The target is a class I cytochrome c from Pseudomonadota.

Target sequence: MKLQFLLLACTVASPLALAAPPPVDPAMLELADKSRCLTCHDVDETVRGPAWRDVAKRYRGKPEVEEVLVAKVYEGGGGVWGNDYMSANKRAGIDNIRILVRWILSLP

Starting nanobody, numbered sequentially along the chain: QLQLVESGGGLVQAGGSLRLSCTASGSANYMGWFRQGPGKEREFVAVISYSGDYIYYVDSVKGRFTISRDNAKNTLYLQMNSLKSEDTAVYYCAAVRDRNPDWAYWGKGTRVTVSS

All structures and binding effects here are computed in silico, not measured.

The first mutant combines D53W and R99H, and its predicted effect is to reduce binding relative to the starting design. The binder's Asp53, in CDR2, forms a salt bridge with target Lys90 while sitting near the like-charged Glu75. Its Arg99, in CDR3, makes a backbone hydrogen bond to target Lys72 and rests against Gly79. The mutant cannot be placed reliably, so its contacts are unknown. Trading a salt bridge for a bulky indole could be costly, but either swap may be responsible, and neither is kept.

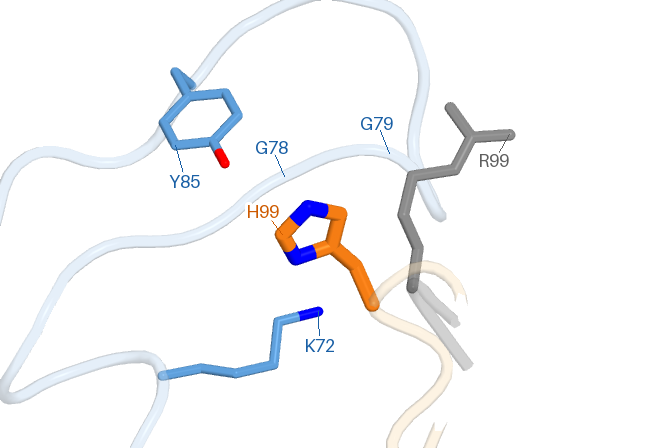
R99H near target Lys72, Gly78 and Gly79, with the old side chain gray, the new one orange and target residues blue. Each close-up shows one of several predicted models, with close polar atoms joined by dashes; a bond that most other predictions lack is treated as absent in the text.

R99P alone may make the binder more potent than the starting design, according to the prediction. Proline preserves both the backbone hydrogen bond to target Lys72 and the contact with Gly79. The gains come from its neighbors: binder Asp98 now forms a salt bridge with that lysine, and binder Pro101 packs against it. Proline plausibly steadies CDR3 in a useful shape, and removing a positive charge beside a lysine may help too. This becomes the best design so far.

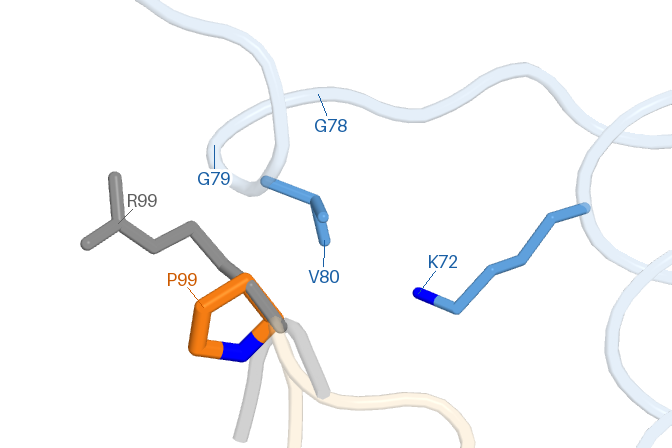
R99P beside target Lys72, Gly78, Gly79 and Val80.

In the P101F mutant, predicted recognition of the target is poorer than in the best design so far. Binder Pro101 nestles among target Tyr59, Val65, Val68, Leu69 and Lys72. Phenylalanine reaches target Val80 but leaves Val65, and binder Pro99 loses its backbone hydrogen bond. The patch is largely hydrophobic, so the trouble is probably shape, with the larger ring nudging the loop out of position. Pro101 stays.

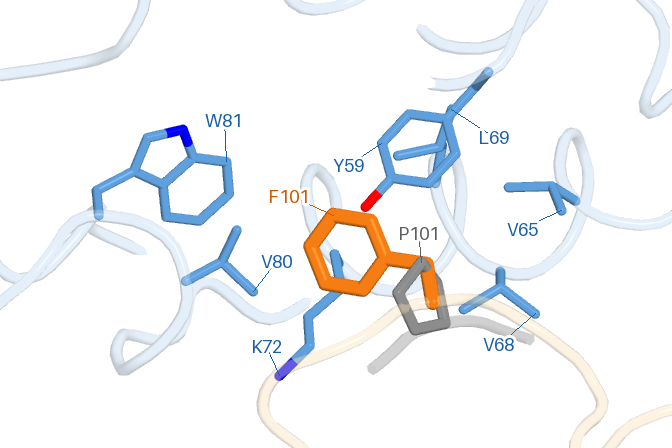
P101F among target Tyr59, Val65, Val68, Leu69, Lys72 and Val80.

As for Y54F with N100E, predicted binding improves. Binder Tyr54 lies against target Val70, Ala71, Tyr74, Glu75 and Ile94 and hydrogen bonds to Glu67 and Arg98. Phenylalanine gives up those bonds and the Glu75 contact but keeps the hydrophobic packing. In CDR3, Asn100 has no consistent partner, whereas Glu100 forms a salt bridge with target Arg58. The new charge pair is an appealing explanation, though this mutant cannot divide the credit. Both swaps are carried forward.

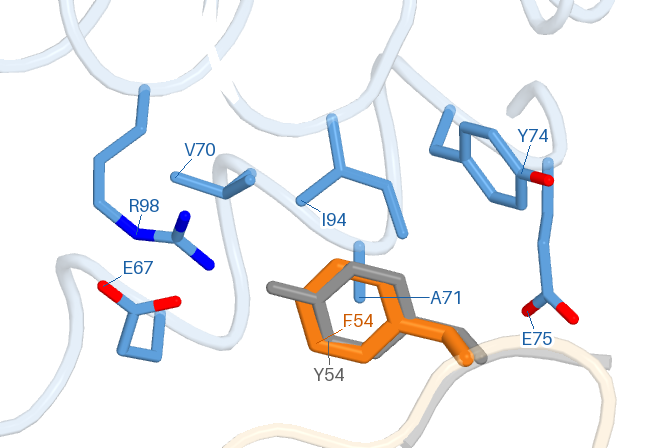
Y54F with target Glu67, Val70, Ala71, Tyr74, Ile94 and Arg98.

Carrying F54Y and D102L, the binder forms a modelled interaction weaker than that of the best design so far. The restored tyrosine regains its hydrogen bonds to target Glu67 and Arg98. In CDR3, Leu102 exchanges the aspartate's salt bridge with target Lys62 for packing against Tyr59, Val65 and Val68. Elsewhere, binder Tyr30 and Pro99 lose their hydrogen bonds to target Glu75 and Lys72, respectively, and binder Val96 leaves target Val68. The local gains seem to come at the expense of the wider fit, and both swaps are dropped.

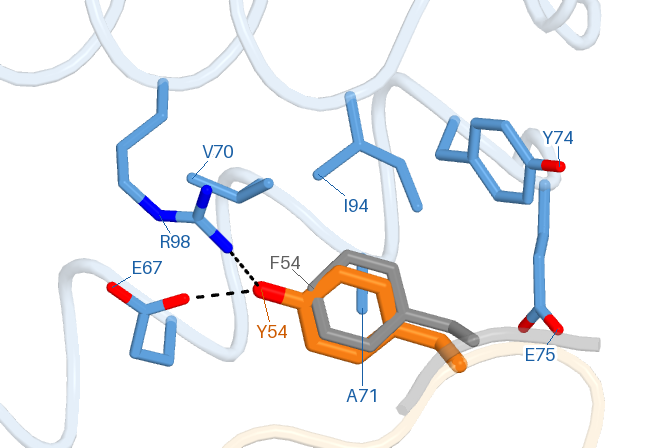
F54Y with target Glu67, Tyr74, Glu75, Ile94 and Arg98.

What S51T, P99L and E100D together do to predicted binding is reduce it sharply. Each new residue keeps its predecessor's partners on the target: Thr51 hydrogen bonds to Glu75, Leu99 meets Lys72 and Gly79, and Asp100 pairs with Arg58. The visible loss is the salt bridge from binder Asp98 to target Lys72, which fits the idea that Pro99 organizes the loop. The contacts hardly explain so large a drop, however. None of these swaps is kept.

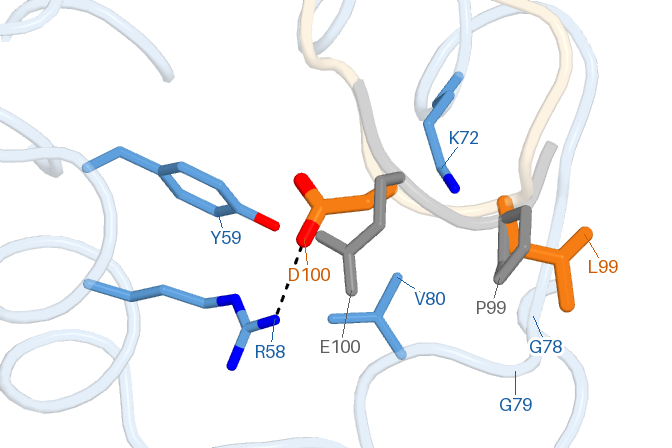
P99L and E100D near target Arg58, Lys72 and Gly79.

Y30F, D102E and W103F are expected to render the binder less potent than the best design so far. Without its hydroxyl, CDR1 residue 30 loses the hydrogen bond to target Glu75 and also slips off Lys72, retaining Val68 and Ala71. Binder Phe103 still touches target Glu64 and Val68, but lacks the indole NH that can bond to the Glu64 backbone. Binder Glu102 keeps the bridge to target Lys62 and adds contact with Val65. Binder Ser49 and Ser51 also let go of target Glu75, so a disrupted hydrogen bond network is a likely cause. The mutant is set aside.

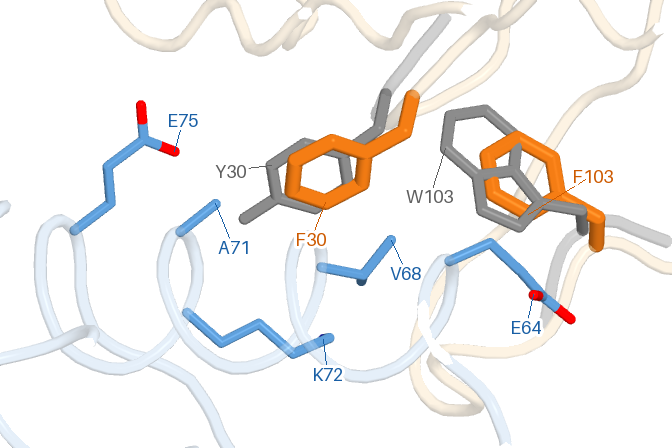
Y30F and W103F with target Glu64, Val68, Ala71, Lys72 and Glu75.

With D53G and D102L, modelled recognition of the target is far poorer. Binder Gly53 escapes the repulsion from target Glu75 but forfeits the Lys90 salt bridge and only grazes the surface. Binder Leu102 leaves target Lys62 for Tyr59, Val65, Val68 and Leu69, the patch that binder Pro101 already uses. Although binder Phe54 gains contact with target Glu75, CDR3 loses the contacts of Pro99 and the salt bridge of Glu100. Leucine may be crowding its own loop. Neither swap is retained.

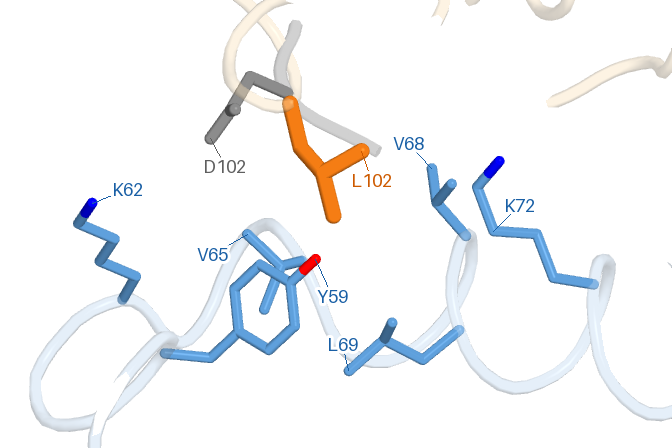
D102L among target Tyr59, Lys62, Val65, Val68 and Leu69.

When it comes to F54Y with E100D, predicted binding suffers. Binder Tyr54 adds a hydrogen bond to target Arg98 and contact with Glu75, but binder Asp100 merely brushes target Arg58 and Val80. Aspartate is a methylene shorter than glutamate, which probably makes its salt bridge possible but less dependable. The best design so far keeps Phe54 and Glu100.

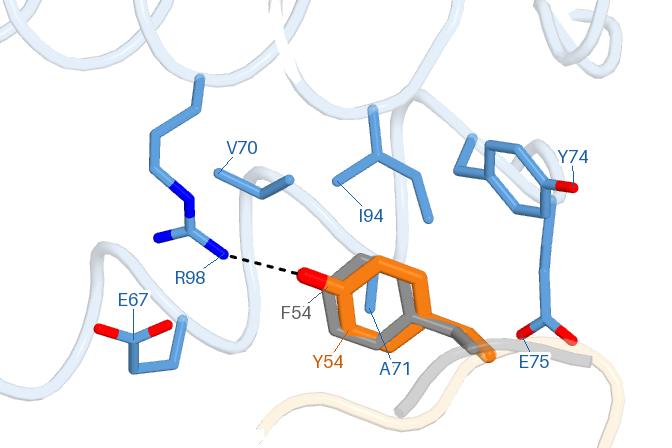
F54Y beside target Val70, Ala71, Tyr74, Glu75 and Arg98.

With D53G, F54Y and E100D, the binder is predicted to hold the target more weakly than the best design so far does. Binder Tyr54 hydrogen bonds to target Arg98 and makes a backbone hydrogen bond with Glu75. Against that, Gly53 and Asp100 give up the salt bridges to target Lys90 and Arg58, and binder Tyr30 loses its bond to target Glu75. The tyrosine's added bonds apparently cannot cover those losses, and the swaps are discarded.

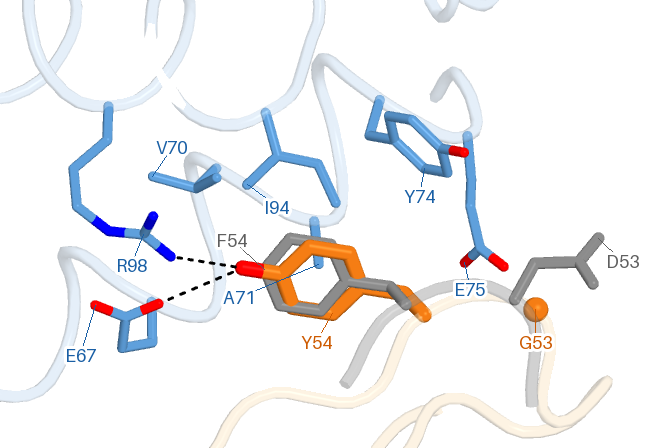
F54Y and D53G near target Tyr74, Glu75, Ile94 and Arg98.

The computed effect of F54L with D102I is a large reduction in binding. Binder Leu54 still meets target Ala71, Tyr74 and Ile94 and picks up Glu75, but no longer reaches Val70. Binder Ile102 surrenders the bridge to target Lys62 and touches only Tyr59. A new hydrogen bond from binder Tyr56 to target Arg98 does not rescue the mutant. These branched side chains may cover their patches too sparsely, and neither is adopted.

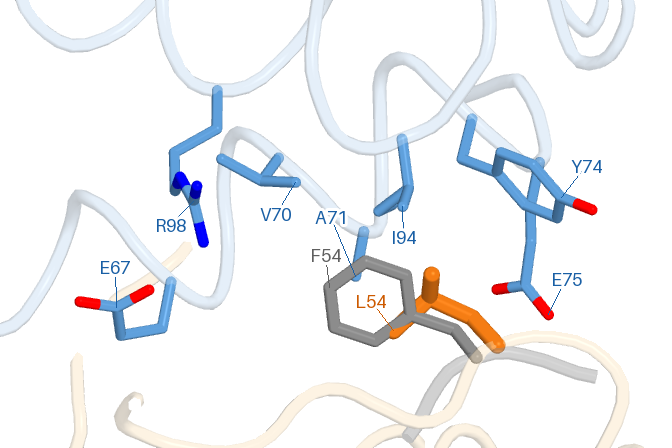
F54L among target Val70, Ala71, Tyr74, Glu75 and Ile94.

D53G, D98G and D102L are predicted to leave the binder far less potent than the best design so far. The replaced aspartates pair with target Lys90, Lys72 and Lys62, respectively. No trustworthy arrangement of the complex emerges for the mutant. Removing those charge pairs together, while adding flexible glycines to CDR2 and CDR3, is a plausible cause. Nothing is carried forward.

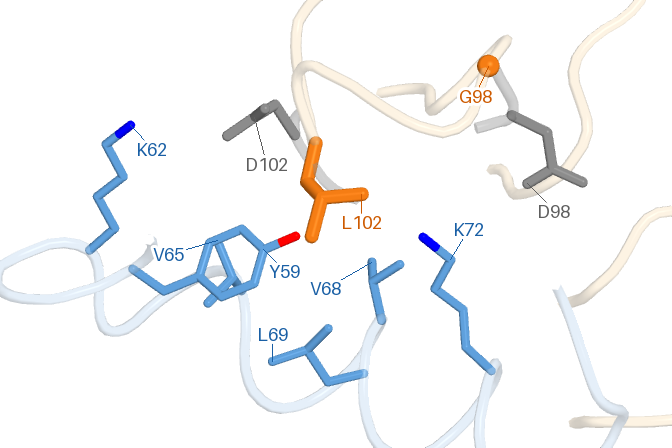
D102L and D98G with target Tyr59, Lys62, Val65 and Lys72.

In the mutant with Y30F, F54M and P101T, predicted recognition is much poorer. The original rings all lie along the target helix that carries Val68, Ala71 and Lys72. The swaps remove a hydrogen-bonding hydroxyl, turn a flat aromatic into a flexible chain and put a polar group where proline sits. The mutant's placement is too uncertain to show which matters most, and the original residues stay.

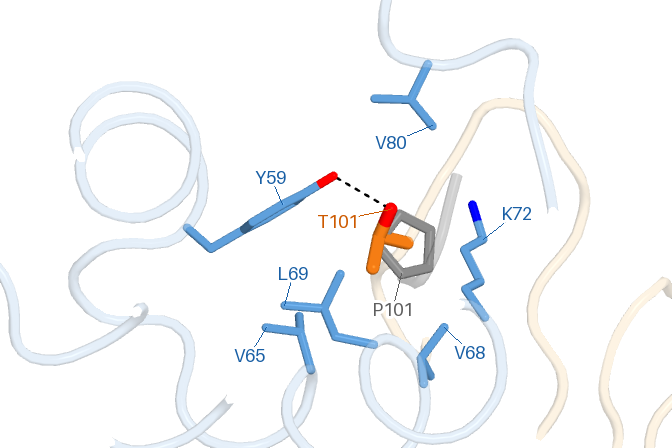
P101T near target Tyr59, Val65, Val68, Leu69 and Lys72.

In the case of P99S with E100D, modelled binding declines. Binder Ser99 retains the backbone bond to target Lys72 and the contact with Gly79, and binder Asp100 still pairs with target Arg58. However, binder Asp98 and Pro101 lose the Lys72 contacts that arrived with R99P, and binder Tyr30 loses its bond to target Glu75. This again suggests that proline works by positioning its neighbors, though E100D may contribute. Both swaps are dropped.

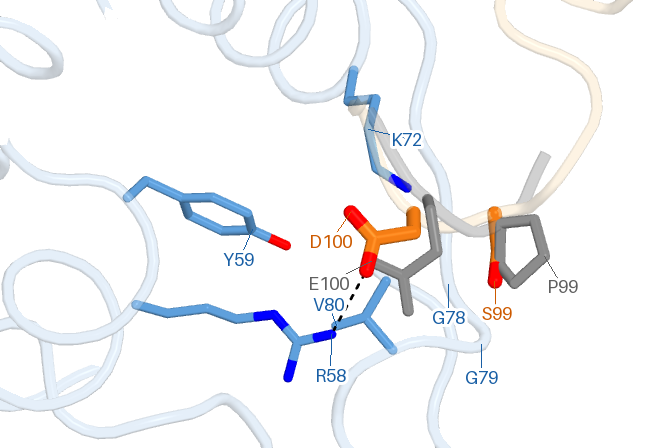
P99S and E100D beside target Arg58, Lys72, Gly79 and Val80.

Carrying P101Q alone, the binder has a far weaker predicted interaction than the best design so far. The mutant has no dependable pose from which to read contacts. Glutamine is longer, more flexible and more polar than proline, and probably suits the hydrophobic hollow around target Tyr59, Val65, Val68 and Leu69 poorly. Together with P101F, this argues for a compact nonpolar residue, and binder Pro101 remains.

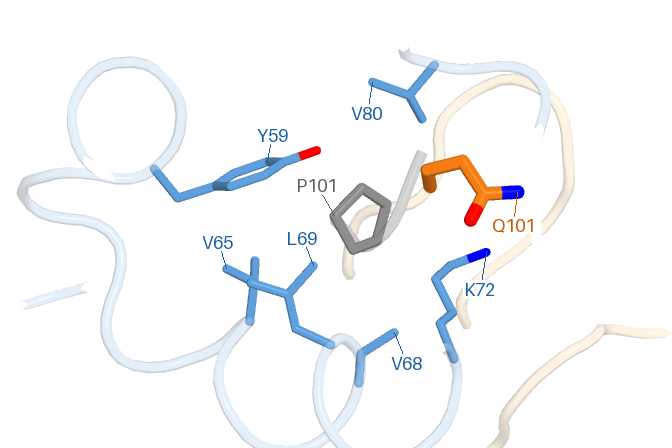
P101Q laid onto the earlier design's pose, among target Tyr59, Val65, Val68 and Leu69.

What Y56T, D102F and A104G do to predicted binding is improve it. Binder Tyr56, at the end of CDR2, leans on target Glu67 and Arg98, whereas the smaller threonine hydrogen bonds to Glu67 and packs against it and Ile94. Binder Phe102 replaces the salt bridge to target Lys62 with packing against that lysine, Tyr59 and Val65. Unlike leucine, it stays off target Val68, which may leave room for the rest of CDR3.

Binder Glu100 also gains a hydrogen bond to target Tyr59 and contact with Val80, and binder Phe54 now touches target Glu75. Binder residue 104 has no lasting contact before or after, so any effect there is presumably indirect. No swap can be credited alone, and all join the best design so far.

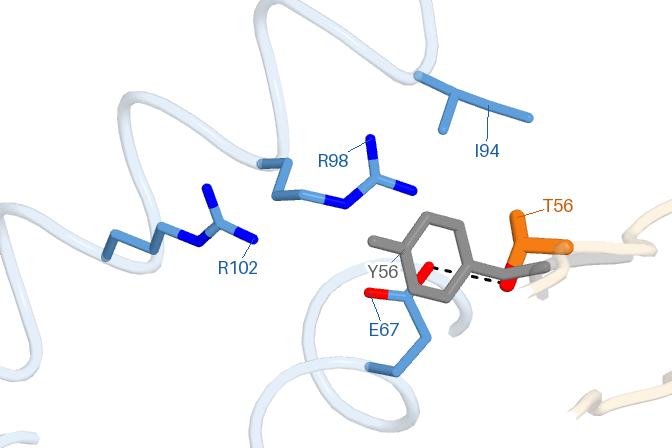
Y56T with target Glu67, Ile94 and Arg98.

T56R and F102W are expected to make the binder far less potent than that design. The mutant cannot be positioned with confidence, so any explanation is tentative. Arginine might pair with target Glu67, the threonine's partner, but it also brings bulk and positive charge near target Arg98. Tryptophan may be too large for the phenylalanine's place by target Tyr59, Lys62 and Val65. Neither swap is kept.

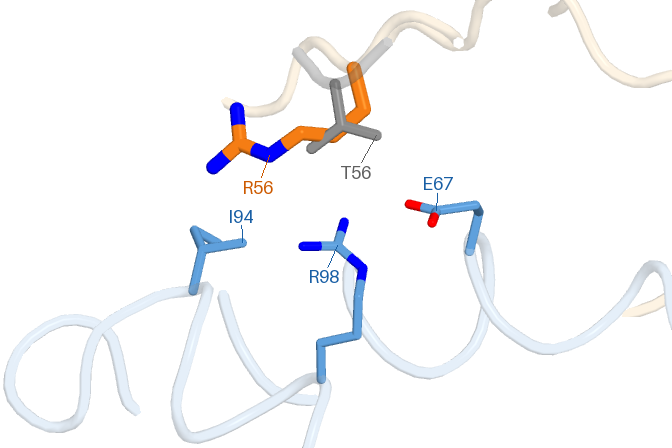
T56R near target Glu67, Ile94 and Arg98.

The best design overall carries Y54F, Y56T, R99P, N100E, D102F and A104G. It is predicted to bind far better than the start, with moderate confidence in the modelled interface.

Final sequence: QLQLVESGGGLVQAGGSLRLSCTASGSANYMGWFRQGPGKEREFVAVISYSGDFITYVDSVKGRFTISRDNAKNTLYLQMNSLKSEDTAVYYCAAVRDPEPFWGYWGKGTRVTVSS

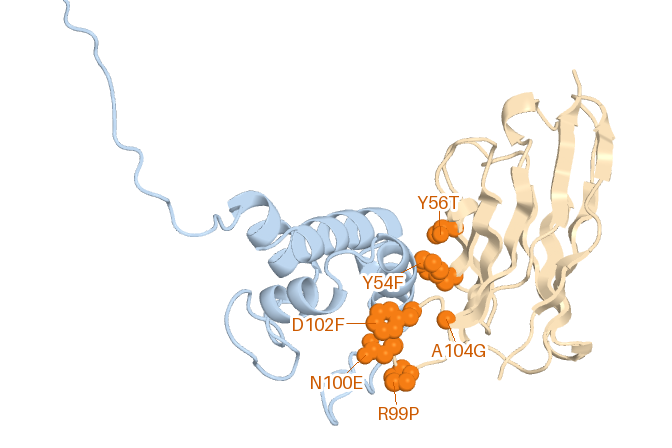
The final complex, with the target pale blue, the binder pale orange and side chains that differ from the start as orange spheres.

For this target, the predictions favor close nonpolar packing along the helix from Glu64 to Glu75, bordered by polar partners. On the binder, that means a compact proline at 101, phenylalanines at 54 and 102, and aromatics able to hydrogen bond at 30 and 103. Proline at 99 appears to hold CDR3 in shape. Around this core, binder Asp53, Asp98 and Glu100 pair with target Lys90, Lys72 and Arg58, respectively. Small binder hydroxyls serve the target's acids, with Ser49 and Ser51 at Glu75 and Thr56 at Glu67.

The evidence is cleanest for the prolines, since the other positions are changed only in combination or not at all. The predictions disfavor bulky or polar residues at binder position 101, along with combinations that remove Asp53, shorten Glu100, put an aliphatic chain at 54 or 102, or pair Arg56 with Trp102. They can accept the loss of a hydrogen bond or salt bridge when the surrounding fit is preserved.